The surface this binder covers is mostly helical, a run of leucine, isoleucine and aromatic side chains with charged residues along its edges. It belongs to an iron-sulfur cluster assembly transcription regulation factor from Orientia. The design is an 85-residue minibinder that meets it with two helices and the loop between them.

Target sequence: MILTTKSKYAVMGVLDIASRESSKPAKLFEIAKRQNIALNYLEQLFNKLKNKGIVKSVKGPNGGYLLSCDIKKTTINDIIFAVEEKIQITRCNNSKGCLALNIRCTAHYLWEELEYKIKHYFSEISLDDIISGKVKSQALRARSLRLN

Starting binder: GMSREELIEALAEAIIRALDIAPKHANGKKIHDVFPDDVFDAMFEAIFALMEGDPSREELERLLEELERALEEWERKLEEEERSS

Computed backbone of the complex, before any changes:
């Protein structure tokens, strides 16, 4: 599992909706503005999230997006897979063709272990875990902005 | 000094250390509450740098230094807690 820009923005967009105290649909333009994400890019991500049942669209002038998932059962890993479709998580995978077997084999195992641990970690964290522990305070948003 | 590849590998190993420590010390807490703030920030910045970009050698050095410092302090505190119990 890889924290690509696509995955990061998908998680941020879903958490933005989930952290709102309003039950009204969230306008994608407003999410894009709050999270500093290009609107057309966020539209592409939300189409994928909708197709996987994470969000649903509501049409009309008061429309937007709502969560359509159970936040206690939906994990960060679920959101990432919804937008990545096919995740290759090793850095050596076809990006740099190195045939120095002893060094390459060591690096391959390191990257495989990292990918496994990140996947495992994100599979243990539900949306509810984040919202109840971090998003209820403004700290998660502030920390996200600092990480940029 | 370390080469760029050595820095990348060291950074990956430090991330793995952080991810191995947290579940051992959850004690019924939510996993995201287990990380000290400085470990959490440094770990996630390192993950993003390795996955999104092509970080410079200088950026890798900074990321590694920050994460290792935070981990060393955390591990020291955890060792003190184990001896006290």
């Amino acid at each position: 599992m890889i924290l690509t820009t696509k995955s990061k923005y998908a998680v941020m967009g879903v958490l933005d909706i989930a952290s709102r105290e309003s039950s009204k649909p969230a306008k994608l333009f407003e999410i894009a503005k709050r999270q500093n994400i290009a609107l057309n890019y966020l539209e592409q991500l939300f189409n994928k999230l909708k197709n996987k049942g994470i969000v649903k669209s509501v049409k009309g002038p008061n429309g937007g997006y709502l969560l359509s998932c159970d936040i206690k059962k939906t994990t960060i890993n679920d959101i990432i897979f919804a937008v990545e479709e096919k995740i290759q998580i090793t850095r050596c995978n076809n990006s740099k063709g190195c045939l120095a077997l002893n060094i390459r084999c060591t690096a391959h195992y390191l990257w495989e272990e990292l990918e496994y641990k990140i996947k495992h970690y994100f599979s243990e964290i539900s949306l509810d875990d984040i919202i109840s522990g971090k998003v209820k305070s403004q700290a998660l948003r502030a920390r996200s902005l600092r990480l940029n | 000094g370390m080469s760029r590849e050595e820095l990348i590998e060291a950074l990956a190993e430090a991330i793995i250390r952080a991810l191995d420590i947290a579940p051992k010390h959850a004690n019924g807490k939510k996993i995201h509450d287990v990380f000290p703030d400085d470990v959490f920030d440094a770990m996630f910045e390192a993950i993003f740098a390795l996955m999104e970009g092509d970080p410079s050698r200088e950026e890798l050095e900074r990321l590694l230094e920050e994460l290792e410092r935070a981990l060393e302090e955390w591990e020291r505190k955890l060792e003190e807690e184990e001896r006290s119990s």

All structures here are predicted, and each edit's effect is inferred from a model's assessment of the interface, not measured.

At the start, the binder's first helix lays I8, A12, I15 and I16 across target L110, W111 and L114. Its loop meets target Y121, and its second helix reaches target I118, F122 and the N-terminal residues. This design is the first running best.

Q: What does I16V + K30H + F35I + D37Y do?

A: Computed binding goes down. Binder I16 originally lies against target E113, L114 and K117, and loop residue F35 against target Y121, while K30 and D37 contribute little. Shrinking the hydrophobic side chains may loosen the fit, but the model cannot place this candidate reliably, and no single edit can be blamed.

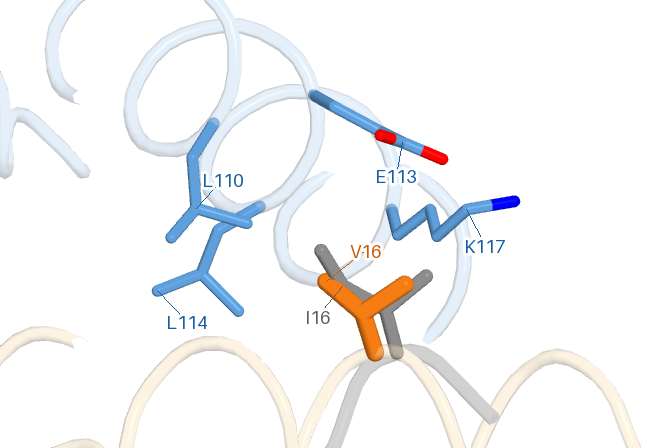
I16V beside target L110, E113, L114 and K117, with the old side chain gray, the new one orange and the target's residues blue. Dashes in these pictures mark polar contacts in a single prediction; only those that persist from model to model count as bonds in the text.

Q: How does F40Y, on the second helix, fare?

A: Predicted binding is about the same. The phenylalanine only grazes target Y121, whereas tyrosine hydrogen-bonds to it and also touches target V135 and S137. The added contacts bring no clear benefit, and the edit is not kept.

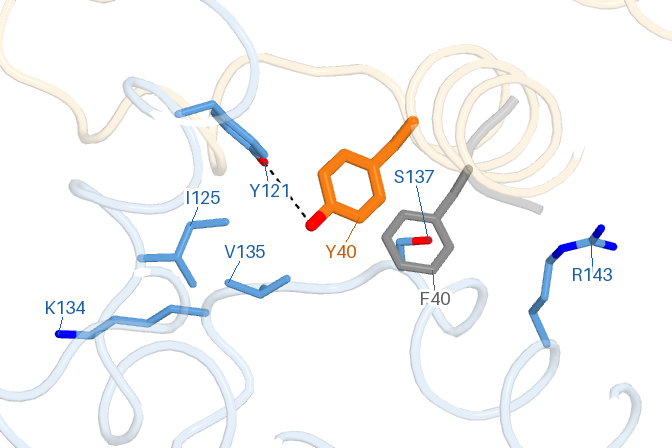
F40Y with target Y121, V135 and S137.

Q: What about E13F + D20Y + D33G + F44Y?

A: This candidate is predicted to bind worse, and its position on the target is uncertain. It removes binder D20's salt bridge to target K117 and adds a hydroxyl to the ring that meets target Y121 and F122. It also puts a ring beside target L110 and a flexible glycine in the loop. Any of these could contribute.

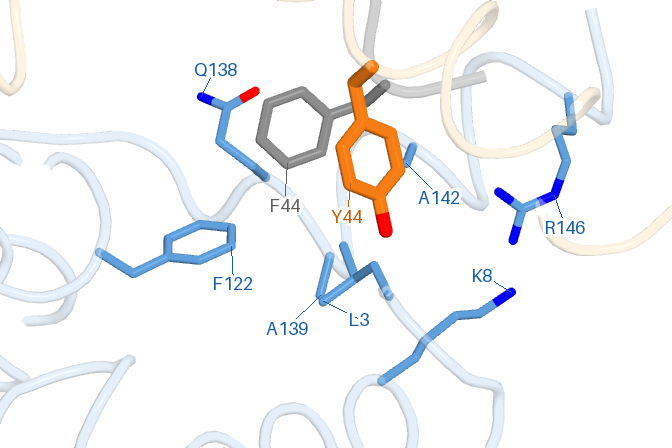
F44Y with target L3, K8, F122 and A139.

Q: What comes of E9V + E13F + I16W + M51L?

A: The result is a predicted loss. In the running best, E9 and E13 rest on target L110, I16 on the stretch around target L114, and M51 on target I2 and L3. Tryptophan may be too bulky at position 16, but without a dependable model of the complex that remains a guess.

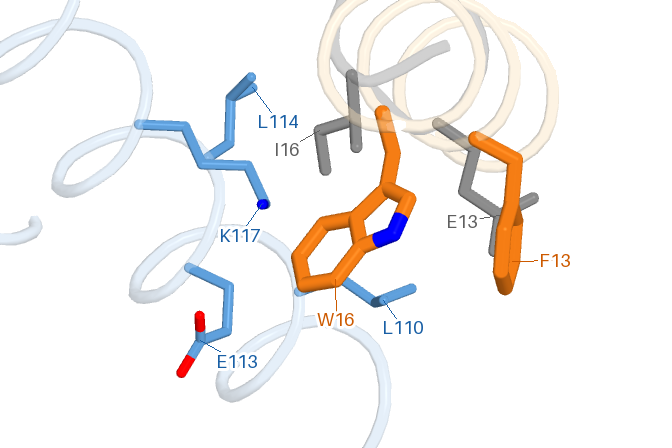
I16W and E13F with target L110, E113, L114 and K117.

Q: How does A12I + L19Y + K30N + I47D compare?

A: It is far less likely to bind, by the model, which finds no convincing placement for it. Binder I47 normally sits against target I118, where a charged aspartate would be costly to bury. Enlarging A12, beside target L110 and W111, or L19, beside target K117 and Y121, could add crowding. These effects cannot be separated from one another or from the peripheral K30N.

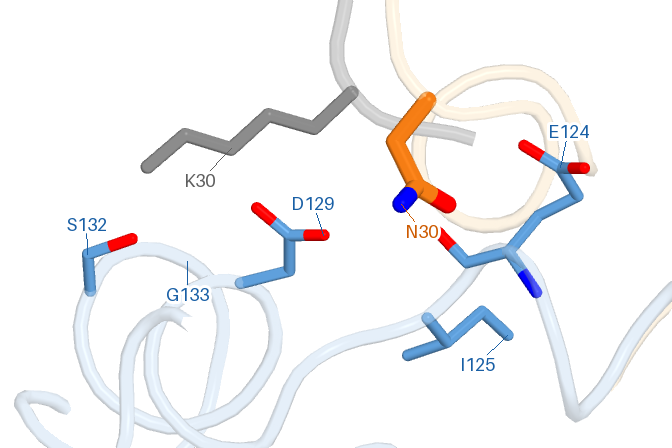
K30N, with the candidate laid onto the earlier design's pose, near target E124, I125 and D129.

Q: What happens with F35L in the loop?

A: Computed binding holds roughly steady. Leucine leans on target Y121 as phenylalanine does, suggesting that this contact does not need an aromatic ring. The running best keeps F35.

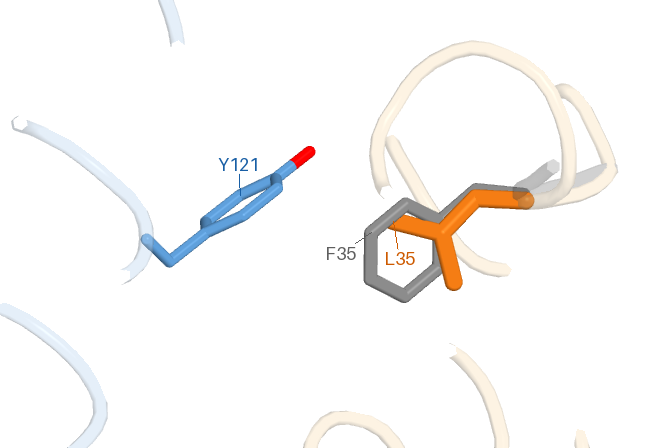
F35L beside target Y121, with the old binder laid onto the new pose.

Q: And K30R, also in the loop?

A: There is no clear predicted change. Lysine only brushes target D129, while arginine forms a salt bridge with it and a hydrogen bond to the backbone of target E124. Such polar pairs compete with water, which may explain why they add so little. K30 stays.

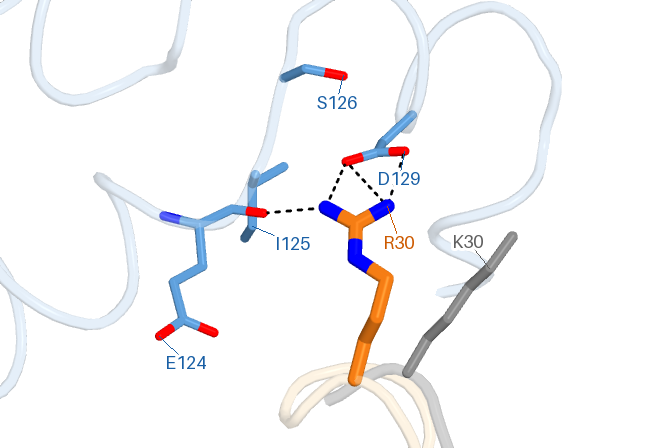
K30R near target E124 and D129, with the old binder laid onto the new pose.

Q: What does A12S do on the first helix?

A: The candidate is predicted to bind worse. Alanine's methyl group nestles against target L110 and W111, and with serine the model no longer settles on a binding arrangement. Since this edit comes alone, a reasonable inference is that a hydroxyl is unwelcome on this hydrophobic patch.

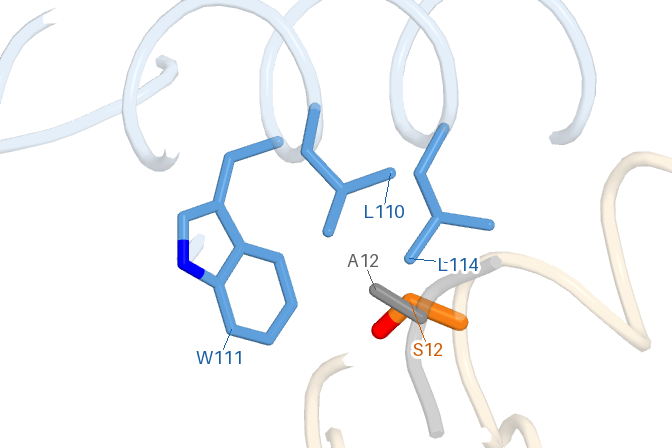
A12S with target L110, W111 and L114.

Q: How does D20E + I31F + E45F + L50K fare?

A: Computed binding falls. Binder L50 had covered target W111, I31 had met target Y121, and D20 had paired with target K117, while E45 had no regular partner. Trading leucine for a charge beside tryptophan is one plausible cost, though the new complex is too uncertain to show it.

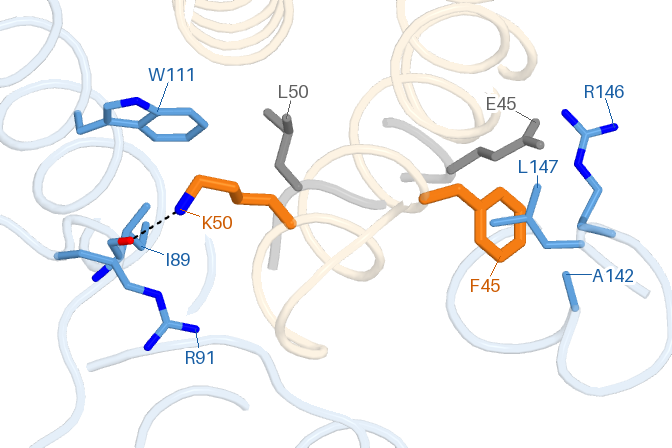
L50K and E45F with target R91, W111, A142 and R146.

Q: What about L19G on the first helix?

A: This is a predicted gain, and it becomes the running best. Leucine's side-chain contacts with target K117 and Y121 give way to a hydrogen bond between the glycine backbone and Y121. Binder M43 now reaches that tyrosine too, and D37 meets target K136. Removing the side chain may let the surfaces settle differently around the ring.

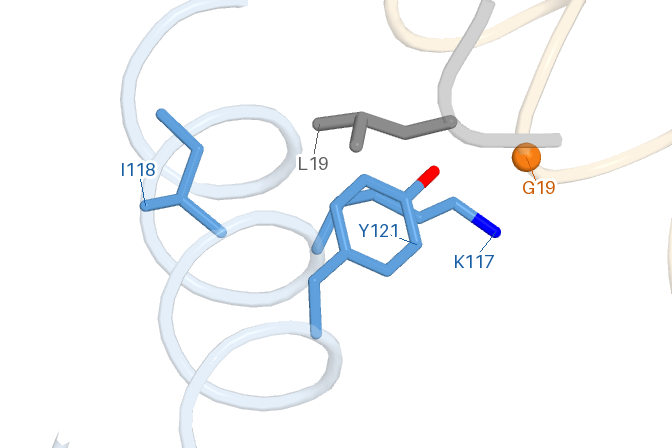
L19G with target K117, I118 and Y121.

Q: What happens when F40Q is added?

A: Computed binding goes up, and the edit is carried forward. In the running best, F40 now lies against target V135, S137 and L140, whereas glutamine only skims that region. Meanwhile binder I47 and the backbone of I15 gain contact with target Y121. Tyrosine made no difference here in the starting design, so shedding the ring may help neighbours fit, but glutamine's own contacts do not explain the gain.

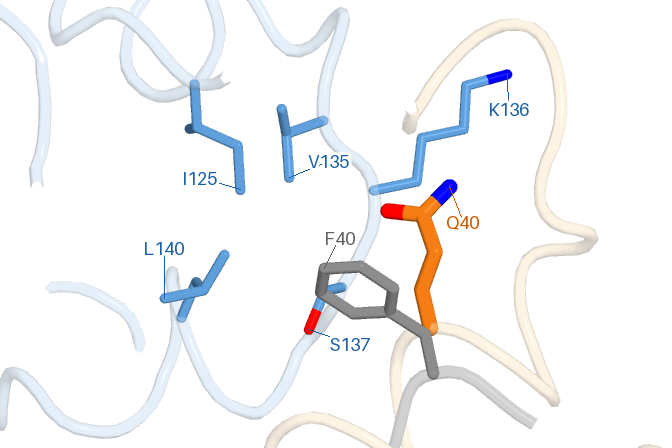
F40Q with target V135, K136, S137 and L140.

Q: How does E9I + E13R + G19L + I31L compare?

A: It is predicted to bind better, and all four edits are kept. Binder I9 offers target L110 a more hydrophobic partner than glutamate, while position 13 still only grazes it. The restored L19 touches target K117, I118 and Y121, and L31 preserves the loop's contact with Y121 and its backbone hydrogen bond to target E124. Elsewhere, Q40 gains a hydrogen bond to target Y121, and D37 a salt bridge to target K136.

Glycine is evidently not essential at position 19. Leucine may suit the changed surroundings, or the other edits may outweigh its cost.

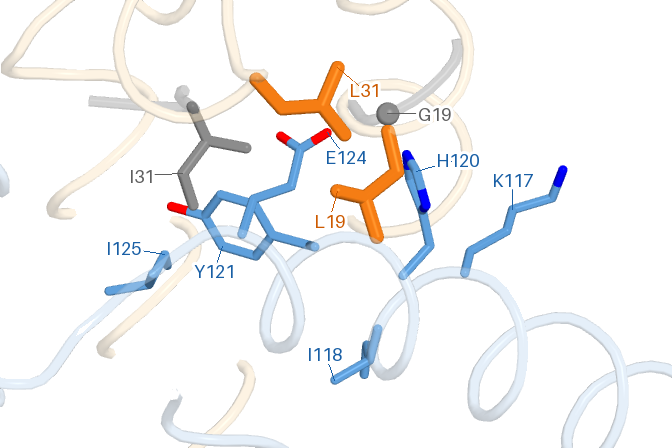
I31L and G19L with target K117, I118, Y121 and E124.

Q: What does F44H do on the second helix?

A: Predicted binding hardly moves, so F44 stays. Histidine hydrogen-bonds to target Y121 and S137 but gives up phenylalanine's contacts with target F122 and V135. The binder's D37 salt bridge and Q40 hydrogen bond also disappear, so gains and losses may cancel.

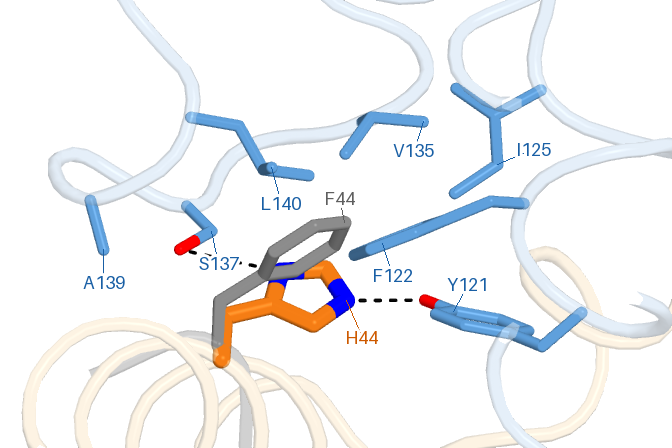
F44H with target Y121, F122, V135, S137 and L140.

Q: What comes of R17E + N27R + P36D + V39I?

A: This candidate is more likely to bind, by the model, and takes over as the running best. None of these positions touches the target consistently, before or after. Nearby, however, binder Q40 settles against target V135, D41 hydrogen-bonds to target S137, and E45 to the backbone of target A139. The edits may adjust the loop and the start of the second helix, but direct contacts offer no explanation.

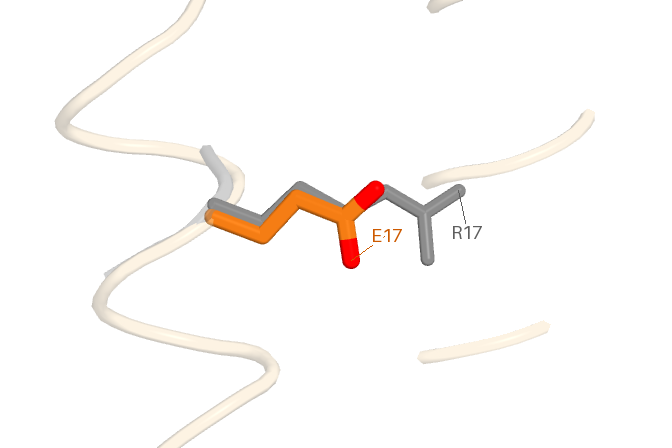
R17E, with no target residue close enough to be drawn.

Q: What about E45R + I47M + F48M + L50F?

A: The outcome is a large predicted loss. Binder F48 had fitted against target K8, M12, A139 and L140, and methionine there makes only glancing contact. R45 loses the hydrogen bond to target A139. M47 keeps isoleucine's partners, and F50 presses on target M1 and L114. The losses at 45 and 48 look the likeliest causes, though neither is tested alone.

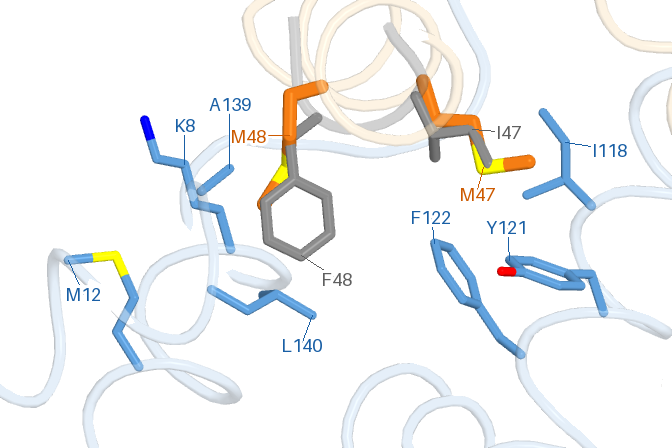
F48M and I47M with target K8, M12, I118, F122 and L140.

Q: How does P55S, in the loop after the second helix, fare?

A: Computed binding rises, and the edit is kept. Neither proline nor serine has a lasting contact with the target. Binder M51 gains target F122 and leaves target S7, while E45 loses its hydrogen bond to target A139. A freer backbone might let the helix end shift, but the contacts leave the reason open.

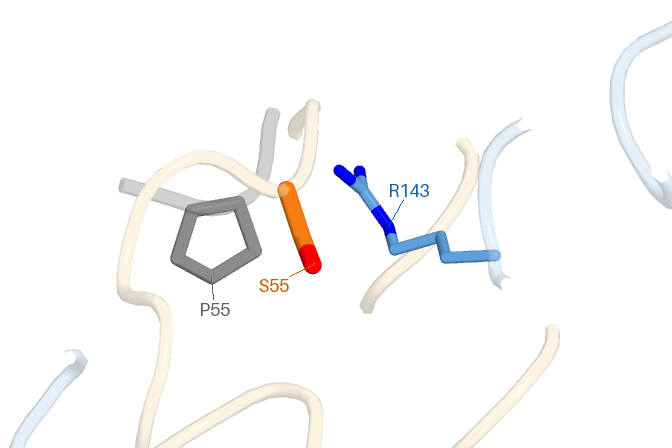
P55S with target R143.

That candidate is the overall best and is predicted to bind far better than the start, with a confidently modelled interface. It carries E9I + E13R + R17E + N27R + I31L + P36D + V39I + F40Q + P55S.

Final binder: GMSREELIIALARAIIEALDIAPKHARGKKLHDVFDDDIQDAMFEAIFALMEGDSSREELERLLEELERALEEWERKLEEEERSS

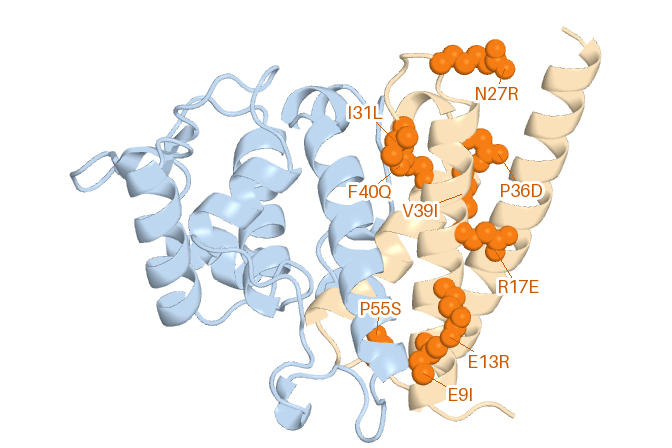
The whole final complex, with the target pale blue, the binder pale orange and the side chains that differ from the start shown as orange spheres.

For this target, the predictions favor a hydrophobic face on the binder's first helix. I8, I9, A12, I15 and I16 cover target L110, W111 and L114, and position 12 does best small and nonpolar among the options tried. At the edge, binder D20 pairs with target K117. Target Y121 is a hub, surrounded by binder L19, L31, F35, M43 and F44, with leucine also tolerated at 35. At position 40, the model prefers glutamine to phenylalanine.

On the second helix, the favored design sets I47 against target I118 and F122, and F48 against target K8, M12, A139 and L140. Position 44 accepts either phenylalanine or histidine. Polar contacts line the rim, with binder D33, D41 and E52 meeting target K134, S137 and K8 respectively, and serine is preferred to proline at 55, just outside the interface.

The predictions argue against serine at binder position 12. More tentatively, because those edits came in groups, they also argue against resizing I16, placing a charge at 47 or 50, and removing the ring at 48. An extra hydrogen bond or salt bridge does not by itself assure a predicted gain, so the safer course is to preserve the hydrophobic fit first.